# Shaping a minibinder against an Oscillospiraceae methyltransferase

How does a helical protein grip a surface that is part grease, part exposed backbone and part positive charge? This site on a methyltransferase from Oscillospiraceae poses that problem: hydrophobic strand residues lie beside loops rich in glycine and serine, with arginine and lysine nearby. Our 68-residue minibinder brings plenty of arginines of its own.

Target sequence: MHEESRDKIFVELFFPAGEKIYEARLPLDLRIHEITLLLSKLMEEIVPGSYKARGPAVLCDRKSGSIFSGVKTPRELGWKNGIQLLLL

Starting binder: MSELADFPGLSPEERRELERILRIIRPGLIEEYGEEEARRILRRFLAALRRFPRAFRIWFRAARRRYR

Folding the sequences together gives this model.
């Protein structure tokens, strides 16, 4: 039944206001800016007020500390399944 | 630049390391977004790290290794 999607990727997301790591599947062909908005809306449902009170989110590689380019896609950045993200 | 690295609980050595890391990161942001937008992104990024000390320590440990 389950197949690895060629247009989506599995990620591990640390969202500090939620105080835990979340698992998600994200589109490989959306730009990081678009993904960040998507994630912020999802996190707002989990922790109301977390996104609106803080303004625009920033997405980082949790292992390297790099801030991802907002104009690139996960595919262009070479993301692999299980990438560890930090959403601020 | 020194105000950007003003985090509570940092030793003088850690503050210097943070300043150095930010000096490395900032030019790339400017190249991609322009100076004004890069300033906004960086200010927002640091404000979030100040608000969430656990996130700061996770990020700072990674950045110290990457940019040492």
């Amino acid at each position: 039944m389950h197949e690895e999607s060629r247009d989506k990727i599995f990620v591990e997301l640390f969202f500090p206001a939620g105080e835990k790591i979340y698992e998600a599947r994200l589109p490989l062909d959306l730009r990081i800016h678009e993904i960040t908005l998507l994630l912020s809306k999802l996190m707002e449902e989990i922790v109301p007020g977390s996104y609106k009170a803080r303004g625009p989110a920033v997405l980082c590689d949790r292992k390297s500390g790099s801030i991802f380019s907002g104009v690139k896609t996960p595919r262009e950045l070479g993301w692999k399944n299980g990438i560890q993200l930090l959403l601020l | 630049m020194s105000e950007l690295a003003d985090f509570p609980g940092l030793s003088p050595e850690e503050r210097r390391e943070l300043e150095r890391i930010l000096r490395i990161i900032r030019p790339g942001l400017i190249e991609e977004y322009g100076e004004e937008e890069a300033r906004r992104i960086l200010r927002r990024f640091l404000a979030a790290l100040r608000r969430f000390p656990r996130a700061f320590r996770i990020w700072f440990r990674a950045a110290r290794r990457r940019y040492r």

Every structure and outcome here comes from computation, and no affinity has been measured. In each round, a script changes the parent, meaning the best design so far, and the variant is compared with it.

1. F52M changes a binder loop residue whose ring rests against the target's helical Pro16 and Ala17. The prediction is far worse than for the parent. Met52 contacts target Leu88 instead, and binder Arg44 loses contacts too. A flat ring probably covers the proline better than a flexible chain can.

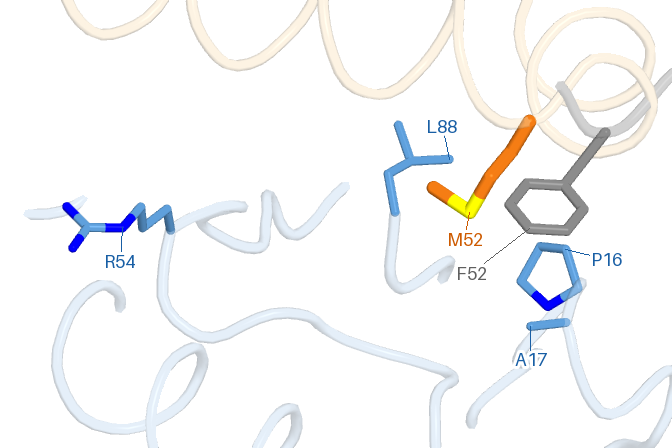
F52M near target Pro16, Ala17, Arg54 and Leu88, with the old side chain gray, the new one orange and target residues blue. Here and below, any dashes link polar atoms that lie close in one sampled model; the text goes by what most predictions agree on, which may be fewer bonds.

2. I25M/Y33F/I58L spans two helices. In helix 2, Ile25 grazes target Ile67 and Tyr33 hydrogen-bonds to the backbone of target Gly70; in helix 4, Ile58 meets target Phe14 and Arg62. The mutant should bind less avidly than the parent. Met25 sits more firmly against Ile67 and Leu58 keeps the same partners, but Phe33 lacks the hydroxyl for the hydrogen bond. No one change can be blamed.

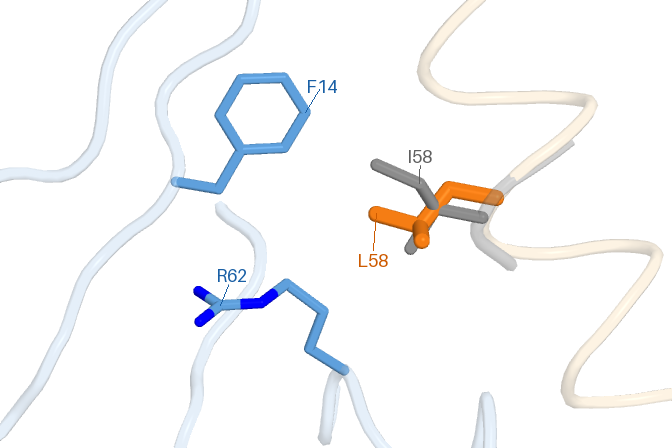
I58L beside target Phe14 and Arg62.

3. E32R reverses a charge in helix 2, where the glutamate leans on target Ser69 and hydrogen-bonds to both that serine and the Gly70 backbone. This appears, in the model, to impair binding. Arg32 still touches Ser69, but the hydrogen bonds vanish. The loop probably wants an acceptor, which arginine's side chain cannot supply.

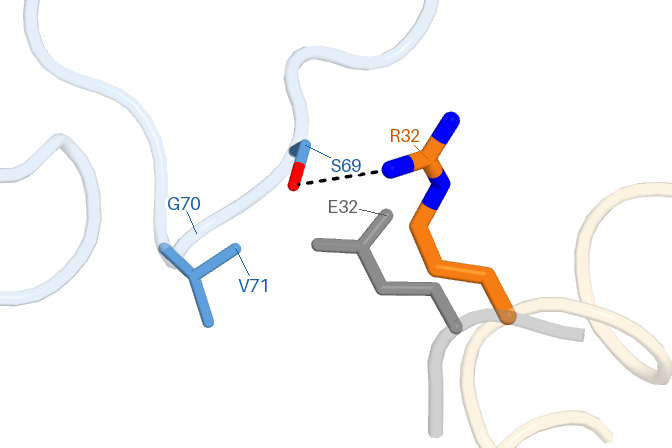
E32R beside target Ser69, Gly70 and Val71.

4. R66H alters the end of helix 4, where the arginine lies against target Ser64 and hydrogen-bonds to target Ser66. The computed verdict is stabilizing for binding, so this becomes the parent. His66 keeps only the Ser64 contact, while binder Ala62 now also reaches target Lys63. Shedding positive charge near a basic loop may be worth more than the lost hydrogen bond.

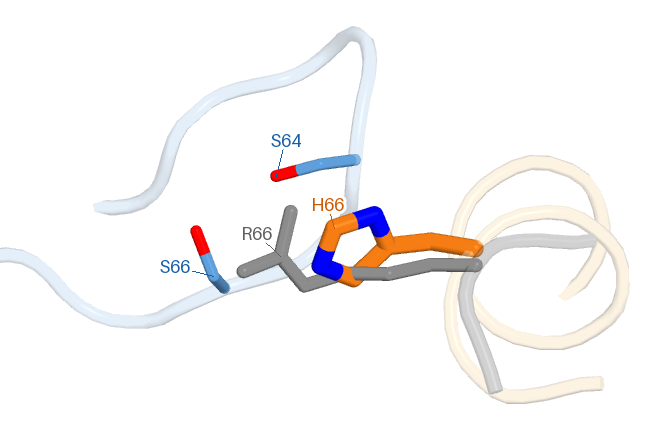
R66H beside target Ser64 and Ser66.

5. I25Y/E32K/Y33W reworks helix 2, replacing the light touch on target Ile67 and both residues that hydrogen-bond to the target's Ser69–Gly70 stretch. It is predicted to be far worse than the parent. Tyr25 gains contact with Ile67 and a bond to the target's Gly65 backbone, but Lys32 only brushes Gly70 and Trp33 finds no lasting partner. Losing the loop's hydrogen bonds plausibly outweighs the gains.

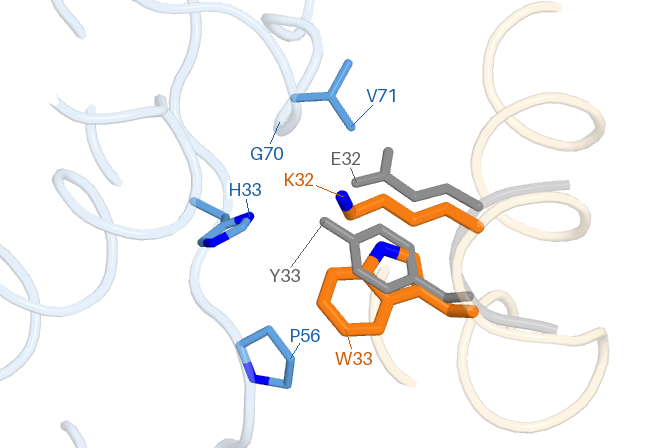
E32K and Y33W near target His33, Pro56, Gly70 and Val71, with the old binder laid onto the new pose.

6. L49F/I58V/A62I changes Leu49 of helix 3, which touches target Leu88; Ile58, against target Phe14 and Arg62; and Ala62, against target Lys63 and Ser64. This mutant should bind far less avidly. The model cannot place it with confidence, so there are no new contacts to read. Crowding at binder position 49 or 62 is one possibility.

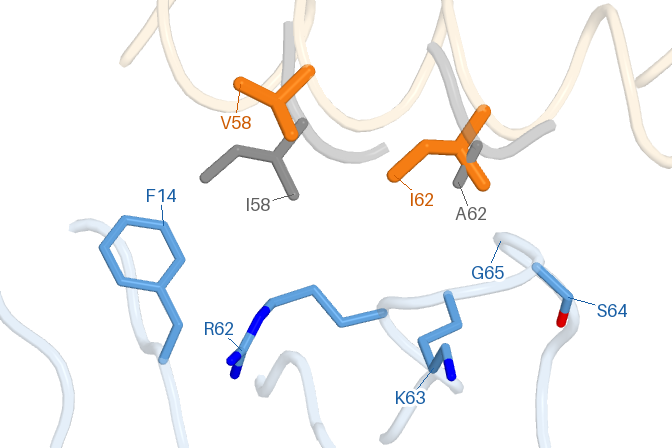
A62I and I58V near target Phe14, Arg62, Lys63, Ser64 and Gly65.

7. F45L trims a helix 3 residue that spans the target's hydrophobic Val58, Cys60, Ile67 and Leu88. The change is predicted to improve binding, and it joins R66H in the parent. Leu45 retains only Leu88, but binder Ile41 now meets Val58, and binder Arg44 gains contacts with target Tyr51 and the target's Arg54 backbone. The smaller side chain may let the whole helix settle more comfortably.

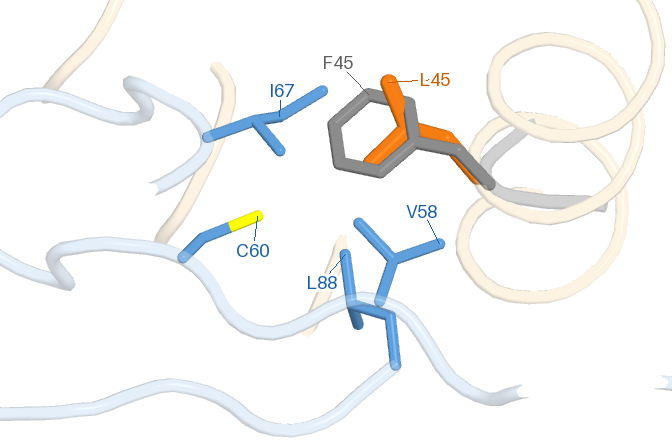
F45L among target Val58, Cys60, Ile67 and Leu88.

8. E32D shortens the acid that bonds to target Ser69 and Gly70. The modelled effect is destabilizing, and the parent stays. Asp32 keeps the Ser69 hydrogen bond but loses the backbone one, and binder Arg44 sheds contacts as well. Charge alone seems insufficient: glutamate's extra methylene probably provides the necessary reach.

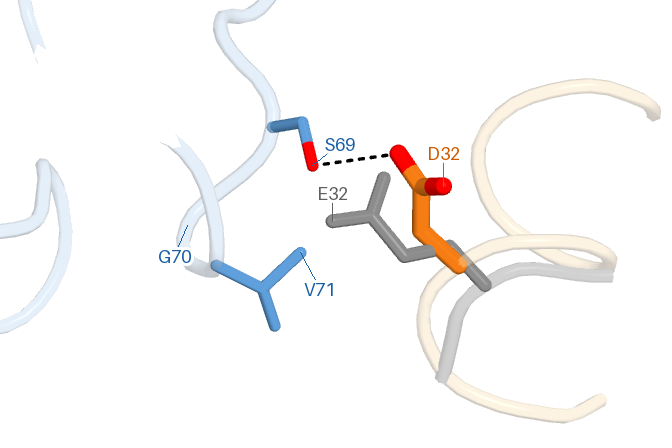
E32D beside target Ser69, Gly70 and Val71.

9. L29W/Y33Q/R44W replaces Leu29, against target Ile67; Tyr33, bonded to target Gly70; and Arg44 of helix 3, which lies along target Tyr51, Arg54 and Val58 and bonds to that arginine's backbone. The variant is computed to be far worse. Trp29 keeps Ile67, Gln33 only skims the loop, and Trp44 shifts to target Gly55 and Pro56 without a hydrogen bond. Binder Leu45 also leaves target Leu88, suggesting that the new bulk unseats the helix.

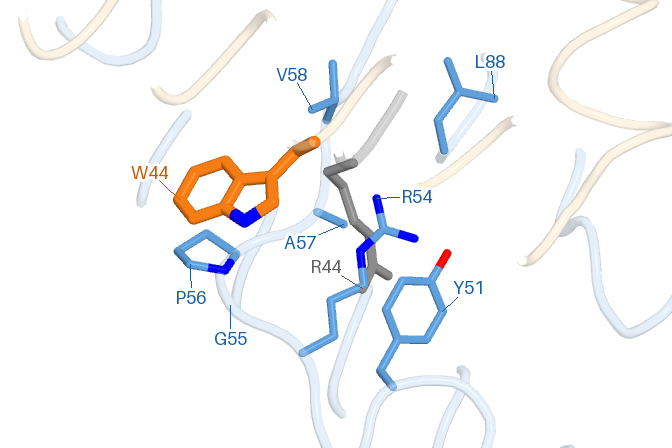
R44W near target Tyr51, Arg54 through Val58, and Leu88.

10. H66W enlarges the ring resting on target Ser64. The mutant should bind about as well as the parent, which keeps its histidine. Trp66 touches the same serine, so the extra surface apparently buys nothing. Like histidine, it avoids arginine's full positive charge.

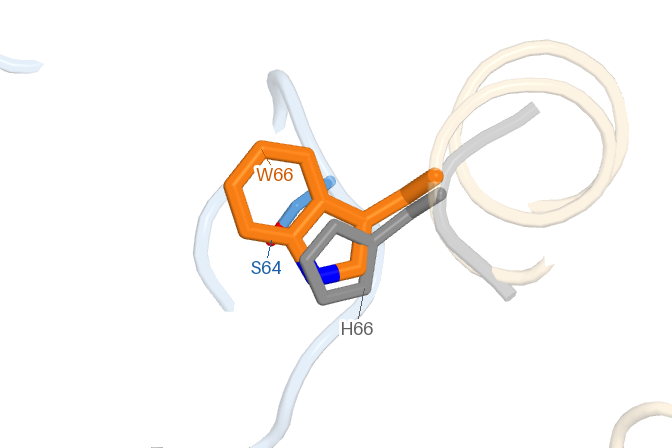
H66W beside target Ser64.

11. L29N/E32L/R44H changes the leucine on target Ile67, the glutamate at target Ser69 and Gly70, and the arginine bonded to the target's Arg54 backbone. In the model, it impairs binding severely. Asn29 scarcely reaches Ile67, Leu32 has no steady partner, and His44 touches only target Pro56. Binder Tyr33 loses its hydrogen bond too. Several anchors probably fail together.

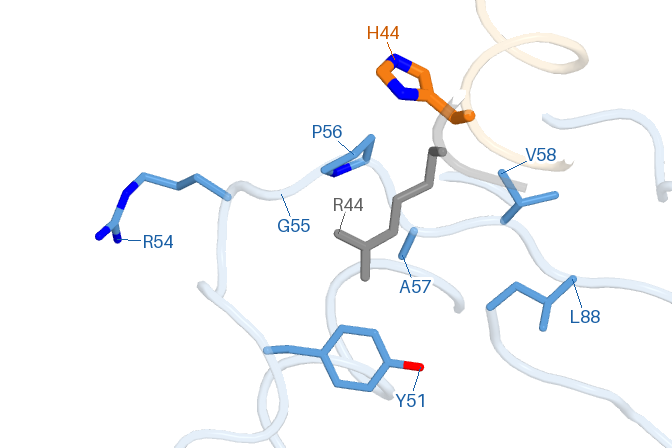
R44H near target Tyr51, Arg54 through Val58, and Leu88.

12. I58Y puts an aromatic ring where isoleucine meets target Phe14 and Arg62. The computed verdict is strongly destabilizing. Tyr58 keeps both partners, yet in helix 3, Ile41 loses target Val58 and Arg44 loses target Tyr51. The larger side chain may prop the binder away from its other contacts.

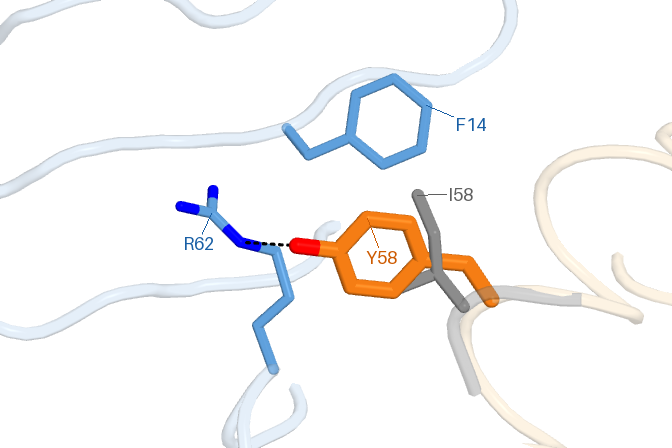
I58Y beside target Phe14 and Arg62.

13. A62T adds a branch and a hydroxyl to the alanine tucked against target Lys63 and Ser64. The prediction is far worse than for the parent. No reliable binding arrangement emerges. Helix 4 may approach this loop too closely for threonine, which is also a poorer helix former.

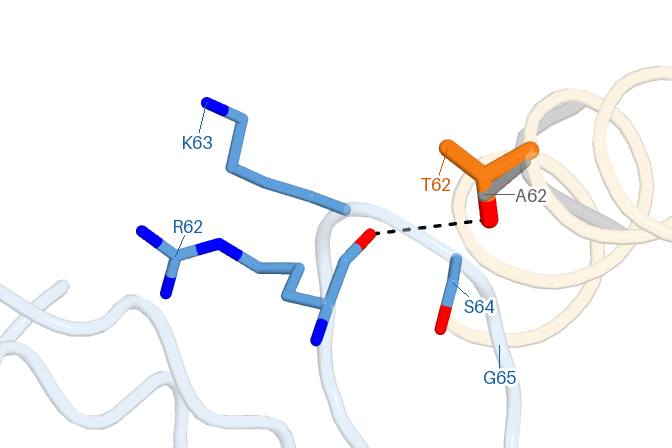
A62T near target Arg62, Lys63, Ser64 and Gly65.

14. A62L gives the same position, facing target Lys63 and Ser64, a hydrophobic, helix-friendly side chain. The mutant should bind much less avidly. Again its placement is uncertain. Since leucine fares badly too, size is a likelier explanation than polarity or helix preference, and it could also account for round 6.

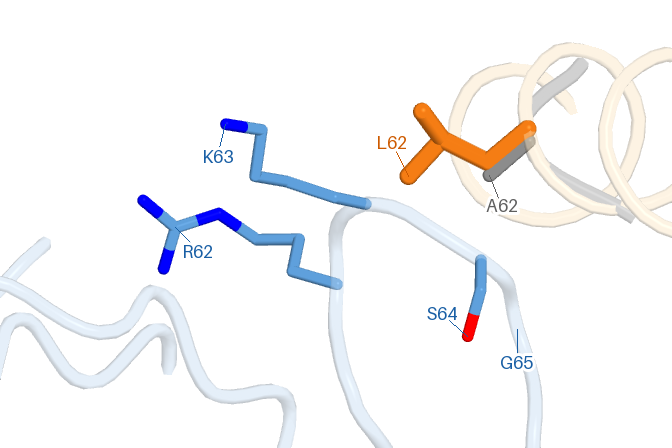
A62L near target Arg62, Lys63, Ser64 and Gly65, with the variant laid onto the earlier design's pose.

15. Y33H/A47S/R54A changes Tyr33, bonded to target Gly70; Ala47 of helix 3, which has no regular partner; and the binder's Arg54 in helix 4, against target Phe14. The combination is predicted to improve binding, and all three enter the parent. His33 makes no lasting contact, Ser47 grazes target Arg54, and Ala54 hardly reaches Phe14. The gains lie elsewhere: binder Arg40 now rests on target Pro56 and bonds to its backbone, while binder Arg44 bonds to the backbone of target Gly55. A small repositioning may be responsible, though no single change can take the credit.

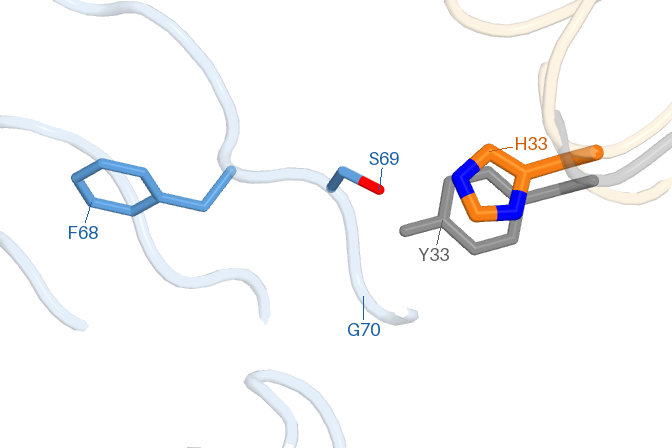
Y33H near target Phe68, Ser69 and Gly70.

16. L45Q makes the residue against target Leu88 polar. The modelled effect is strongly destabilizing. Gln45 touches Leu88 and target Ile67, and new hydrogen bonds form elsewhere, but binder Arg40 lets go of target Pro56 and Ile41 of target Val58. Burying an amide in this greasy patch is probably costly.

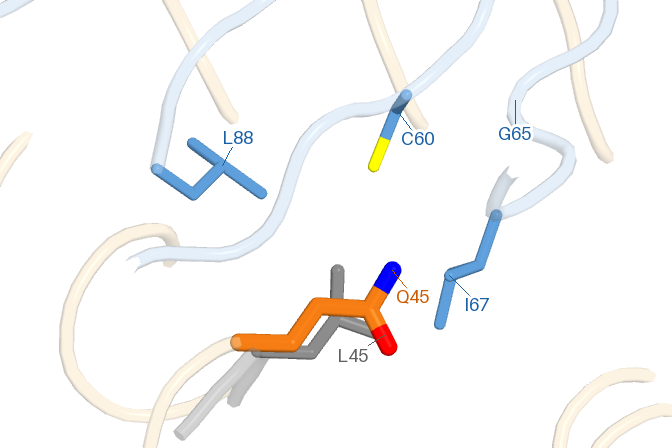
L45Q among target Cys60, Gly65, Ile67 and Leu88.

17. A63Q lengthens a helix 4 residue that only just reaches target Ser64. The variant is predicted to be worse than the parent. Gln63 bonds to the Ser64 backbone and meets target Gly65, but binder Glu32 loses its bond to target Gly70, and Ala62 its contact with target Lys63. The local gain seems to disturb the wider fit.

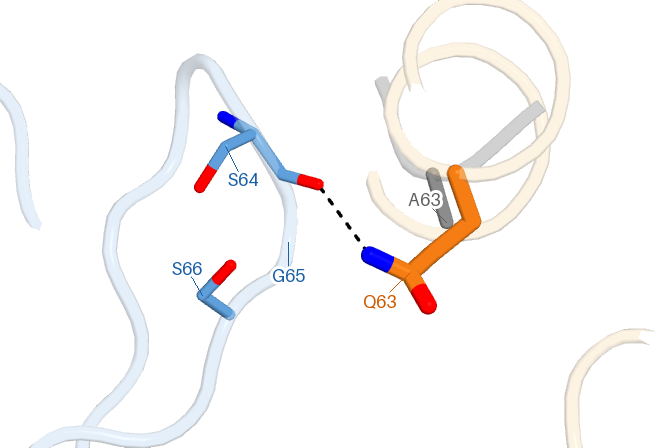
A63Q beside target Ser64, Gly65 and Ser66.

18. R44Y replaces the arginine that now touches target Val58 and bonds to the backbones of target Arg54, Gly55 and Leu88. The mutant should bind less avidly. Tyr44 lies against target Ala57, Val58 and Leu88 but keeps only the Leu88 bond, and binder Arg40 and Ile41 lose their contacts. Arginine's ability to donate several hydrogen bonds apparently outweighs repulsion from the target's Arg54.

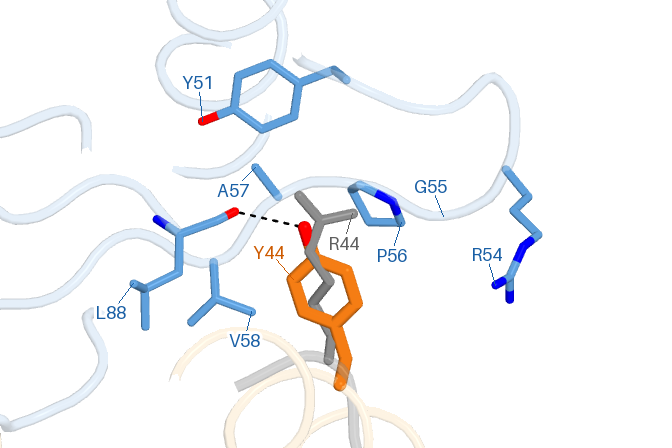
R44Y near target Tyr51, Arg54 through Val58, and Leu88.

19. A54L enlarges the binder alanine at the fringe of target Phe14. It appears to have little effect on predicted binding, so alanine stays. Leu54 does make proper contact with Phe14, but this edge of the interface seems to contribute little.

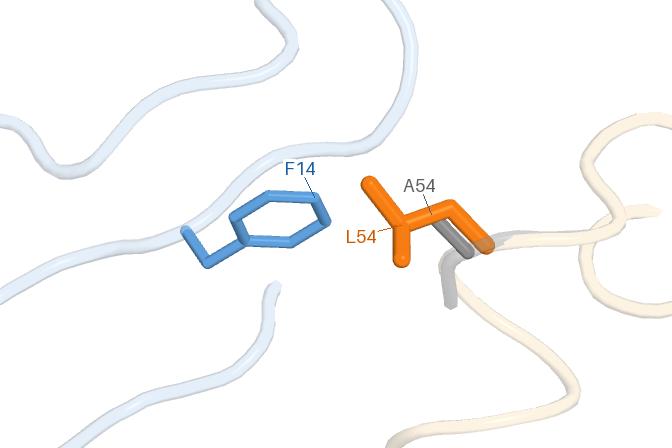
A54L beside target Phe14.

The best design overall is the parent from round 15, carrying Y33H/A47S/R54A along with F45L and R66H. It is predicted to bind far better than the starting design, with a confidently modelled interface.

Final binder: MSELADFPGLSPEERRELERILRIIRPGLIEEHGEEEARRILRRLLSALRRFPAAFRIWFRAARRHYR

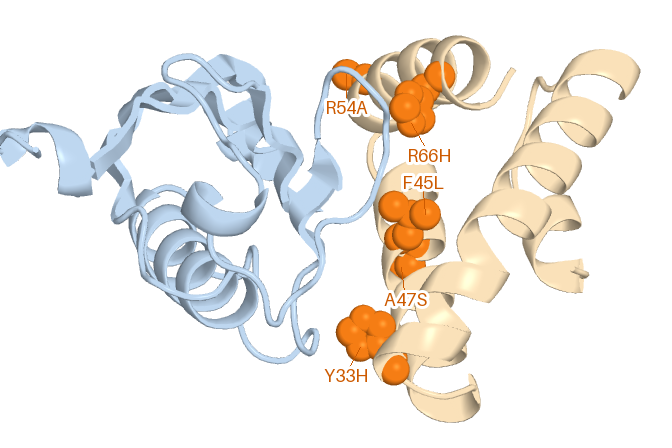
The whole final complex, with the target pale blue, the binder pale orange and side chains that differ from the start as orange spheres.

So what does this target want? The predictions favor a hydrophobic core of moderate bulk. Binder Leu45, Ala48 and Leu49 gather around target Leu88, with Ile41 on target Val58, Leu29 on target Ile67, and Trp59 at target Gly65 and Leu86. At binder position 45, leucine is favored over both phenylalanine and glutamine. Position 52 prefers phenylalanine to methionine over target Pro16 and Ala17, while position 58 prefers isoleucine to tyrosine beside target Phe14.

At the loops, the predictions favor long polar side chains that reach the target's backbone: binder Glu32 at Ser69 and Gly70, Arg44 at Arg54, Gly55 and Leu88, and Arg40 at Pro56. Along helix 4, they favor alanine at binder positions 62 and 63 and a ring rather than arginine at 66, while position 54 accepts alanine or leucine.

The things to avoid, by these predictions, are extra bulk at binder position 62, a shortened or reversed charge at 32, a polar group at 45, and any new contact gained at the expense of the backbone hydrogen bonds made by Glu32 and Arg44.